Scientist: The target is a DUF5329 family protein from Desulfogranum marinum, and the site is a mostly helical surface. The binder is a nanobody, with residues numbered sequentially along each chain rather than by an antibody scheme.

The target sequence is: MHYAIAALVVCQTVLFSHVCRADEQEIQYLLTTLSTSECTFSRNGKQYQAAEAFSHLQKKYSHVKKRIHTTEDFIEKVATKSSLSGKKYEVNCTETTRPAGKWLYEILSDYRKKGQ

The starting nanobody is: QVQLQESGGGLVEAGGSLRLSCLGSGLTRPIPKWGWFRQAPGKEREFVASILWALGTTNYADSVKGRFTISRDNAKNTVYLQMSSLKPEDTAVYYCAGQFSPSDYVWGQGTQVTVSS

Predicted structure:
């Protein structure tokens, strides 16, 4: 929660000459869409509610942010699989389970079609 | 400033239909989740329907399933609520909501729907 609020404030409070990066805006949209979804998320065989998954991914992202240069980097390096086990994260909506990475790429594609 | 503006409310006979619209303005990015809520006199505001902006995933209160349909128009930053088979108990002020996080909401001012018998 603190990181999500801080990230939004940083974009707005850096008004003097800095432009919030397009990739950061995309990454925050993916995270907030995840957090407001009514899906559950599987990590290492355990299921989490959207808010818990959001907190976990935001924390993971903050730890490796210097190495994340594109939205695709974020999806592949932060949101696709466990760093320890190598197991892919899954998203479970209604009765459909799918890899979290694919789900996020679809959201990103939809975002980019309208982001004109 | 993100603003939501509802329209399409009014007086309709039982069994009739109305379509509500919610226009988003001041958006610097898409609102991740949109919803409709309603509040009848003397009652608490209650959930009606929601749509996840990406992919269009919807959810409905049991009381409106099969009668109401939420939809979006990406190009117009607009969300609709198509209400059919209206009943007197659907009478309420209908509010559009935009949700940026589990605790961060933006609300419209509401539009009155009155269903007469």
């Amino acid at each position: 929660m603190h990181y999500a609020i801080a990230a939004l404030v940083v974009c707005q409070t850096v008004l003097f000459s800095h432009v919030c990066r397009a990739d950061e805006q995309e990454i925050q949209y993916l995270l907030t869409t995840l957090s407001t979804s009514e899906c559950t998320f599987s990590r290492n065989g355990k299921q989490y509610q959207a808010a818990e998954a959001f907190s976990h991914l935001q924390k993971k992202y903050s730890h490796v942010k210097k190495r994340i240069h594109t939205t695709e980097d974020f999806i592949e390096k932060v949101a696709t699989k466990s760093s320890l086990s190598g197991k892919k994260y899954e998203v479970n909506c209604t009765e459909t389970t799918r890899p979290a990475g694919k789900w996020l790429y679809e959201i990103l594609s939809d975002y980019r079609k309208k982001g004109q | 400033q993100v603003q939501l503006q509802e329209s399409g409310g009014g007086l309709v006979e039982a069994g009739g239909s109305l379509r509500l619209s919610c226009l988003g303005s001041g958006l610097t990015r898409p609102i991740p989740k949109w919803g409709w809520f309603r509040q009848a006199p003397g009652k608490e505001r209650e959930f009606v329907a929601s749509i996840l902006w990406a992919l269009g995933t919807t959810n409905y209160a049991d009381s409106v399933k099969g009668r109401f349909t939420i939809s979006r128009d990406n190009a117009k930053n607009t969300v609709y609520l198509q209400m059919s088979s209206l009943k007197p108990e659907d009478t309420a002020v209908y509010y559009c909501a935009g949700q940026f996080s589990p605790s961060d909401y933006v609300w419209g001012q509401g539009t009155q729907v009155t269903v007469s018998s």

How do they meet?

Colleague: All the structures and binding effects here come from computational prediction, not laboratory measurement. In the binder's CDR1 loop, P30 rests against target Y29 and Y111, and P32 against target T32, while K33 reaches target T36 and E38. In CDR2, L52 meets target T33 and S37, and A54 and L55 cover target I107. In CDR3, Q99 touches target T36 and P102 touches target S35.

Scientist: What's the likely effect of K33Y with N59W?

Colleague: Likely a large loss in predicted binding. Binder K33 forms a salt bridge with target E38 and a hydrogen bond to the backbone of target T36. Binder N59 also hydrogen-bonds to that glutamate. With two aromatics there, the variant has no reliable pose, plausibly because the acidic side chain loses both partners.

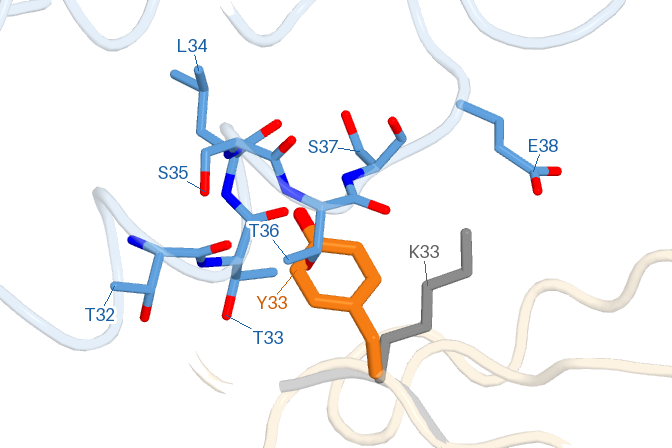
K33Y overlaid on the earlier pose near target T36 and E38, with the old side chain gray, the new one orange and target residues blue. Dashes in these pictures mark polar contacts in a single prediction; some don't hold up in repeat predictions, and the text doesn't count them.

Scientist: Do W53L and L55M render the binder less effective?

Colleague: Yes, far less effective in the prediction. In CDR2, W53 only grazes target Y29 and D110, while L55 lies against target E106 and I107. Both replacements are hydrophobic, yet the variant cannot be placed with confidence, and the old contacts don't show which mutation is responsible.

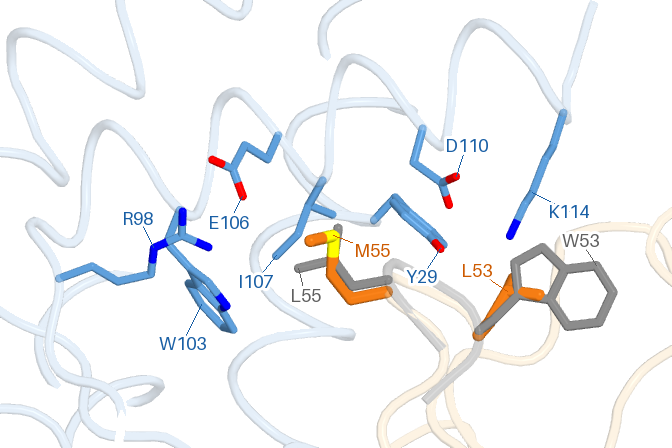
W53L and L55M near target Y29, E106, I107 and D110.

Scientist: Is it true that the variant with L55W and N59G binds more poorly than the best design so far?

Colleague: Yes, it is predicted to bind much more poorly, with no dependable pose. Tryptophan may be too bulky where leucine meets target I107, and glycine has no side chain to hydrogen-bond with target E38. Either could account for the loss.

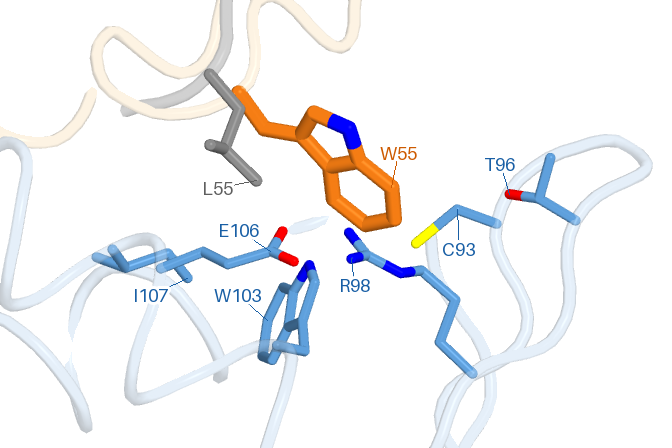
L55W beside target W103, E106 and I107.

Scientist: Would P32R with S103F make the binder better?

Colleague: Probably not; it looks far worse, and no clear pose emerges. Binder P32 sits against target T32, whereas S103 in CDR3 only brushes target M1. A long, charged arginine may fit badly in the compact proline's place, though the phenylalanine could also contribute.

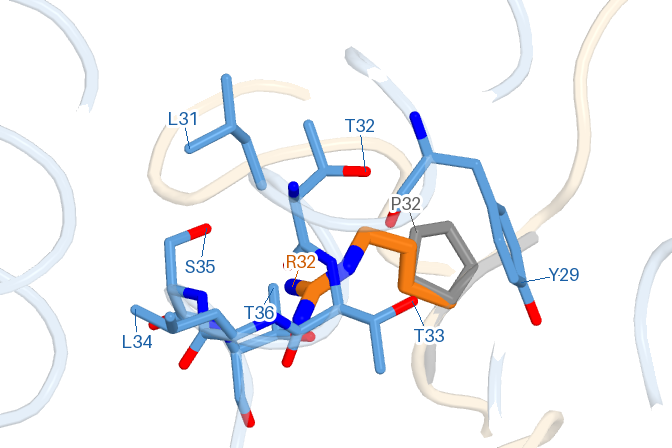
P32R overlaid on the earlier pose near target T32, T33 and T36.

Scientist: Would the variant with W53E and F100L bind less well than the best design so far?

Colleague: No, it is predicted to bind better, and both mutations are carried forward. Where tryptophan made glancing contacts, binder E53 lies against target K114, forming a salt bridge and a backbone hydrogen bond. That pairing may outweigh repulsion from nearby target D110. In CDR3, F100 skimmed target T32 and T36, and L100 skims only the former.

The pose also shifts. Binder R29 gains target Y111, binder L55 gains target W103, and binder P102 moves from target S35 to T32. Binder L52 leaves target T33, and framework R72 loses its salt bridge with target D110. Neither mutation can take sole credit.

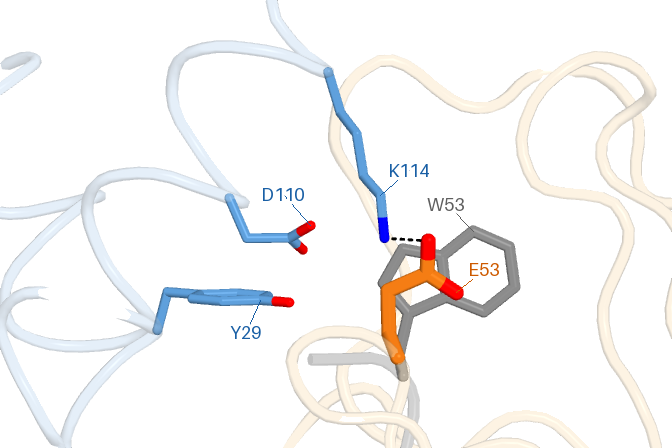
W53E among target Y29, D110 and K114.

Scientist: What's the likely effect of E53N?

Colleague: A loss in binding is expected. Asparagine hydrogen-bonds to target Y29 but gives up the glutamate's interactions with target K114. Binder R29 and L55 also lose target Y111 and W103, respectively. This single mutation suggests that the glutamate's charge, reach or both matter.

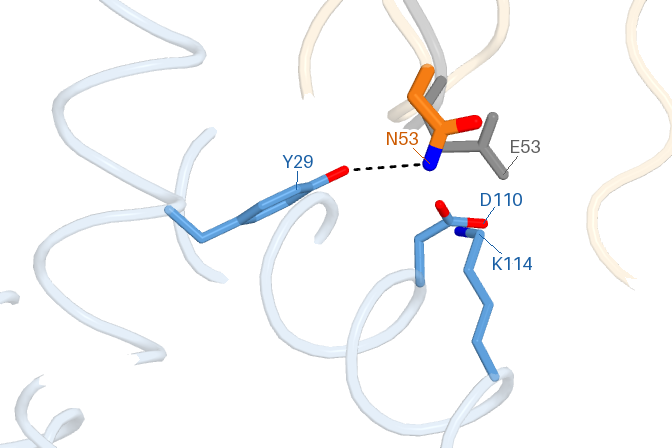
E53N with target Y29, D110 and K114.

Scientist: Does L52F render the binder less effective?

Colleague: Yes, much less effective as modelled. Binder L52 nestles against target S37, and with phenylalanine there is no trustworthy pose. I infer that this spot has room for leucine but not for a rigid aromatic ring.

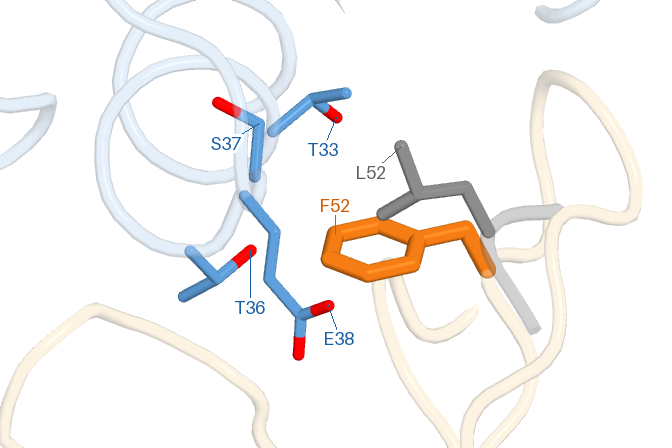
L52F near target T33, T36, S37 and E38.

Scientist: Is it true that E53W with L100Y binds more poorly than the best design so far?

Colleague: Yes, predicted binding is weaker. Binder W53 goes back to grazing target Y29 and D110, without the salt bridge to target K114, and binder Y100 only skims target T32 and T36. The pose shifts, restoring the bridge from binder R72 to target D110 but costing contacts with target Y111 and W103. Losing the glutamate is a plausible cause, given E53N.

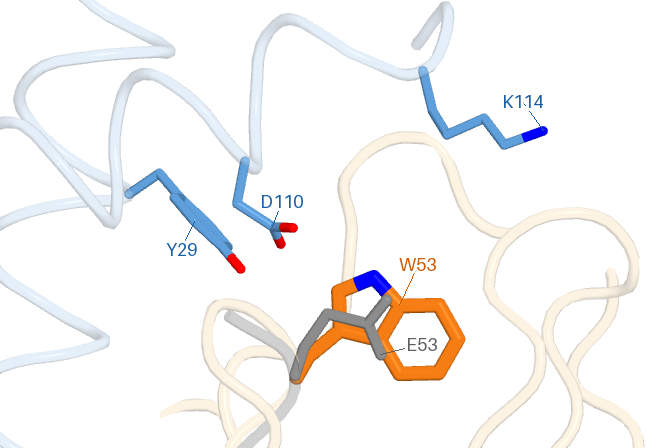
E53W beside target Y29, D110 and K114.

Scientist: Would P30L with E53W make the binder better?

Colleague: Probably not; the prediction is far worse. Binder P30 lies against target Y29, Y111 and K114, but in the shifted pose L30 scarcely reaches the two tyrosines. Binder W53 touches target K114 without being able to pair with its charge. This variant doesn't separate the two effects.

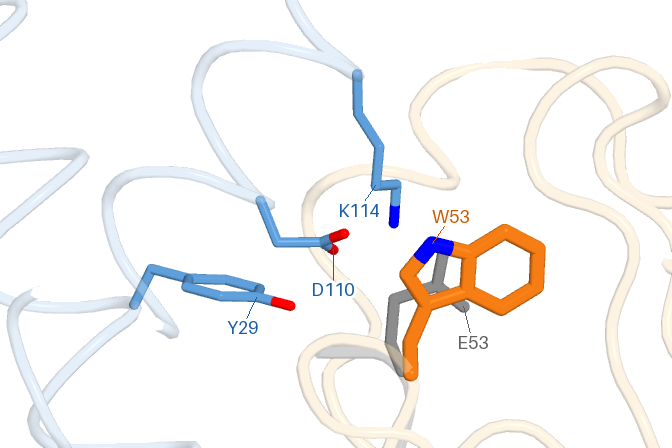
E53W and the surrounding target residues Y29, D110 and K114.

Scientist: Would the variant with R29E and K33Q bind less well?

Colleague: Yes, far less well by prediction, with no convincing pose. CDR1 loses two positive charges: R29, which leans on target Y111, and K33, which pairs with target E38. Glutamine can donate hydrogen bonds but cannot form that salt bridge, which may be part of the trouble.

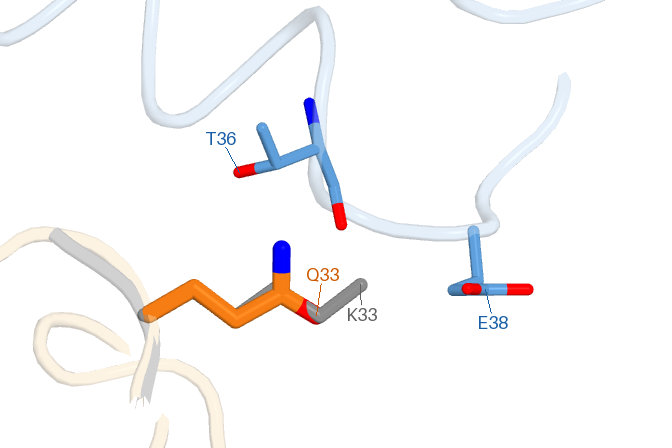
K33Q overlaid on the earlier pose beside target T36 and E38.

Scientist: What's the likely effect of K33G alone?

Colleague: Likely a large loss in computed binding, and the placement becomes uncertain. Glycine removes the side chain that lies along target T36, bonds to its backbone and pairs with target E38. It may loosen the loop too. With no accompanying mutation, this points directly to the lysine's importance.

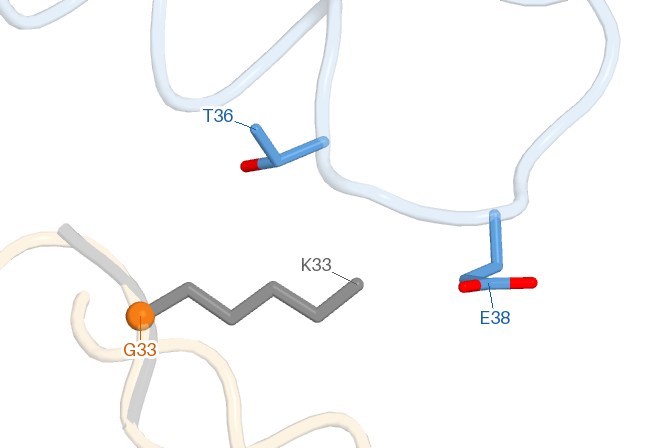
K33G overlaid on the earlier pose with target T36 and E38.

Scientist: Do A54G and L55G render the binder less effective?

Colleague: Yes, it is expected to be far less effective, and it finds no settled pose. Binder A54 contacts target I107 and D110, and binder L55 contacts target W103 and I107. Two glycines strip away the nonpolar cover of this patch and make CDR2 more flexible, and both effects could hurt.

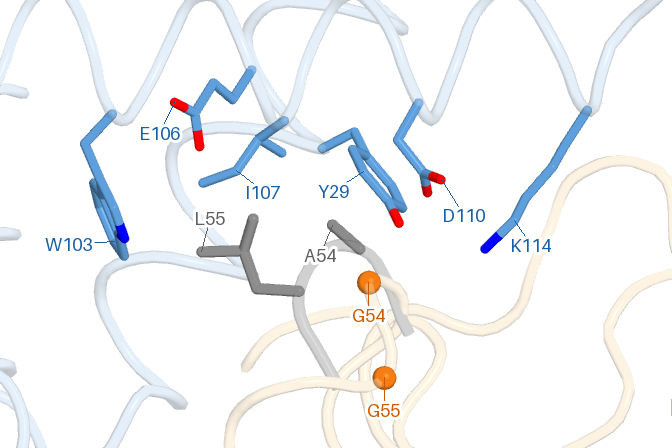
A54G and L55G overlaid on the earlier pose near target W103, I107 and D110.

Scientist: Is it true that P30L by itself binds more poorly than the best design so far?

Colleague: No, it is predicted to bind more strongly, so P30L is kept. Leucine touches the same target residues as proline: Y29, Y111 and K114. Binder L55 gains target E106, while binder R29 loses target Y111 and binder P102 loses target T32 and F54. Those contacts don't readily explain the gain. The earlier loss with P30L and E53W therefore seems to come from the tryptophan or from the combination.

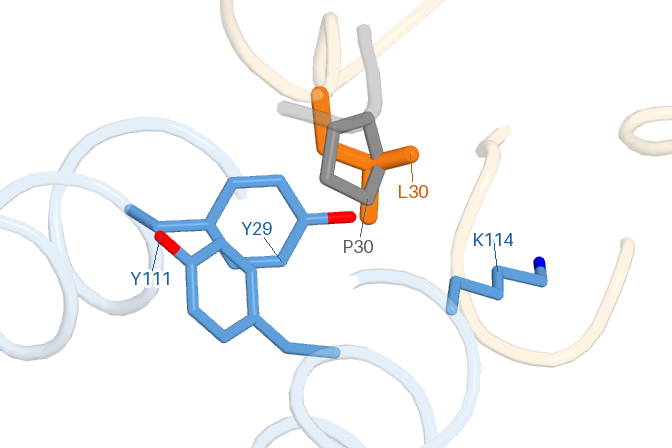
P30L among target Y29, Y111 and K114.

Scientist: Would T28V with S101I make the binder better?

Colleague: Probably, yes; predicted binding improves, and both are carried forward. In CDR3, S101 only brushed target T32 and T36, whereas I101 sits against target A4, a nonpolar partner in a helix near the N-terminus. Binder position 28 has no consistent contact before or after.

The pose shifts, too. Binder L30 leaves target Y29, Y111 and K114, and binder R29 settles against target Y111, hydrogen-bonding to its side chain and backbone. The isoleucine's hydrophobic contact is a tempting explanation, but the valine could act indirectly by shaping CDR1.

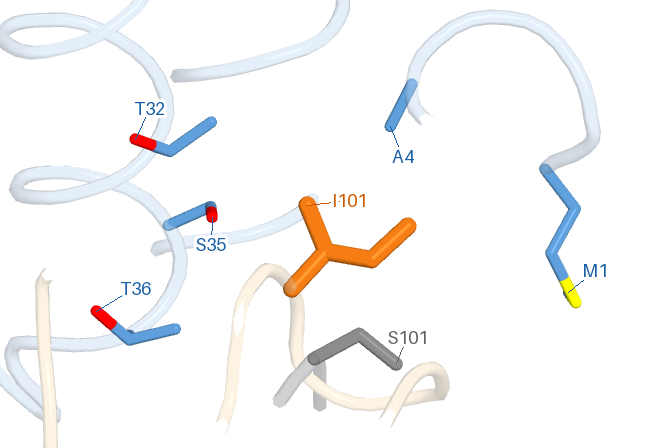
S101I near target A4, T32 and T36.

Scientist: Would the Q99K variant bind less well than the best design so far?

Colleague: Yes, much less well as modelled. Both glutamine and lysine rest against target T36, and the only contact lost is binder R29's hydrogen bond to the backbone of target Y111. That hardly explains so large a drop. Perhaps another positive charge is unwelcome where binder K33 already meets the same threonine.

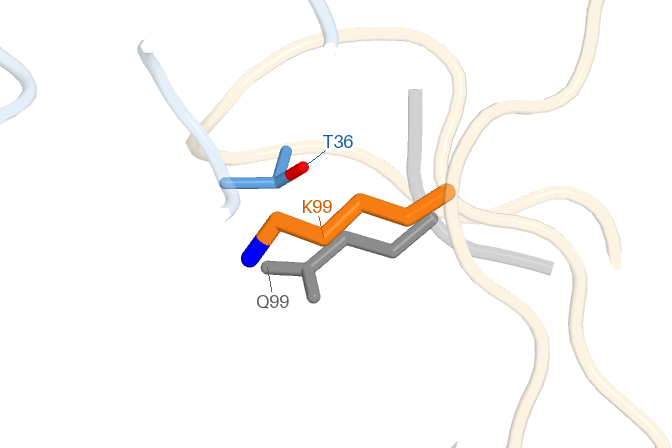
Q99K beside target T36.

Scientist: What's the likely effect of R29M with A54H?

Colleague: Likely a large loss in predicted binding, with no reliable pose. Methionine cannot reproduce arginine's side-chain hydrogen bonding at target Y111, and histidine may be too large where alanine fits against target I107. The two effects can't be separated here.

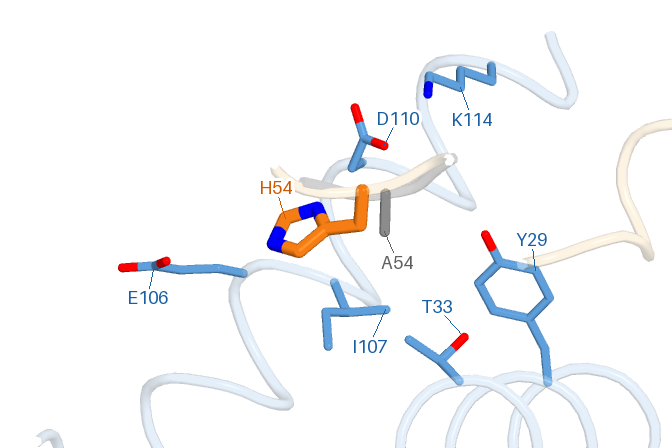
A54H near target Y29, T33, I107 and D110.

Scientist: Do L27T and A54D render the binder less effective?

Colleague: Yes, far less effective in the prediction, which leaves the pose unresolved. In CDR1, L27 lies against target Q12, and the shorter threonine may not reach it. Aspartate would put a negative charge against hydrophobic target I107 and near target D110, which could also be costly.

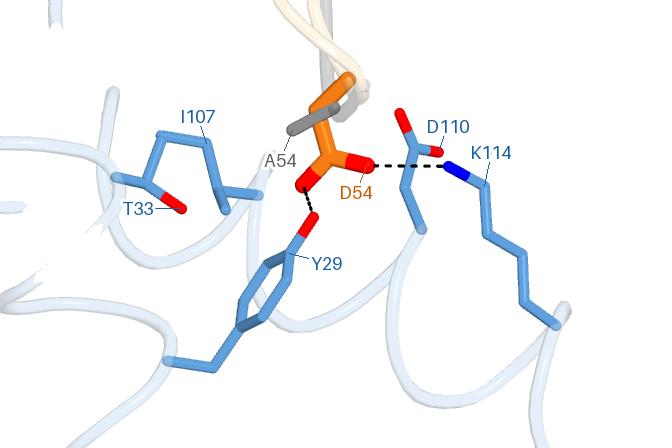
A54D beside target I107, D110 and K114.

Scientist: Is it true that K33G with I101V binds more poorly than the best design so far?

Colleague: Yes, computed binding is much poorer, with no clear placement. Glycine again removes the lysine's hold on target T36 and E38, and valine shortens the side chain touching target A4. Since K33G alone was so damaging in an earlier design, this says little about valine.

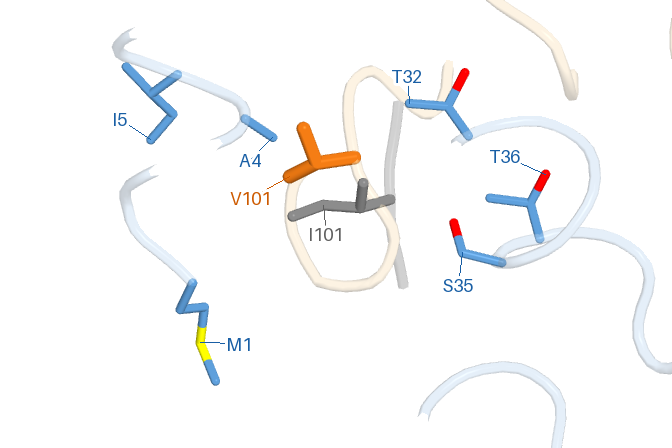
I101V overlaid on the earlier pose near target M1, A4 and I5.

Scientist: Would L30P with L100F make the binder better?

Colleague: Probably not; it looks far worse in the prediction. In the best design so far, binder L30 and L100 both contact target L8, and the latter also meets target A4. Restoring the starting residues shifts the pose: binder P30 returns to target Y29 and Y111, and binder F100 makes a backbone hydrogen bond to target T32. Binder R29 loses part of its hold on target Y111, and binder P32 leaves target T33. The two leucines seem better suited to the hydrophobic face of the N-terminal helix.

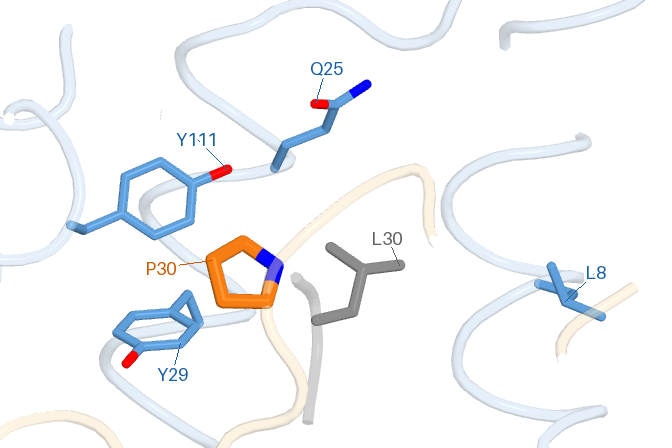
L30P among target L8, Q25, Y29 and Y111.

Scientist: Which design is best overall?

Colleague: The one carrying T28V, P30L, W53E, F100L and S101I. It is predicted to bind far better than the starting design, and its interface is modelled with confidence.

Its sequence is: QVQLQESGGGLVEAGGSLRLSCLGSGLVRLIPKWGWFRQAPGKEREFVASILEALGTTNYADSVKGRFTISRDNAKNTVYLQMSSLKPEDTAVYYCAGQLIPSDYVWGQGTQVTVSS

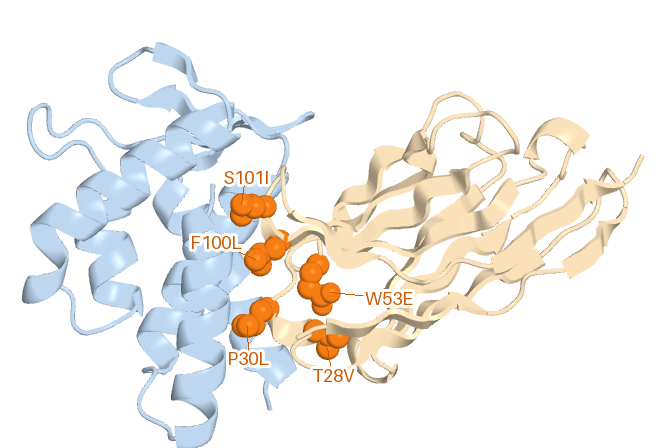
The whole final complex, with the target pale blue, the binder pale orange and the side chains that differ from the start as orange spheres.

Scientist: So what does this target want from a binder?

Colleague: The predictions favor two complementary charges: lysine at binder position 33 for target E38 and the T36 backbone, and glutamate at binder position 53 for target K114. Single mutations support both. They also support leucine over phenylalanine at binder position 52, and neutral glutamine over lysine at 99.

Around these, the predictions favor nonpolar side chains of modest size. Binder A54 and L55 cover the patch at target I107 and W103, while binder L30, L100 and I101 cover the one at target A4 and L8. Binder R29 and N59 add hydrogen bonds to target Y111 and E38, respectively. Most of this evidence comes from paired mutations, so the individual contributions are less certain.

The predictions argue against removing either salt bridge, putting bulk or charge opposite target I107, or stripping contacting side chains down to glycine. Every variant that introduces an aromatic ring also fares worse, so aliphatic side chains look like the safer way to fill this interface.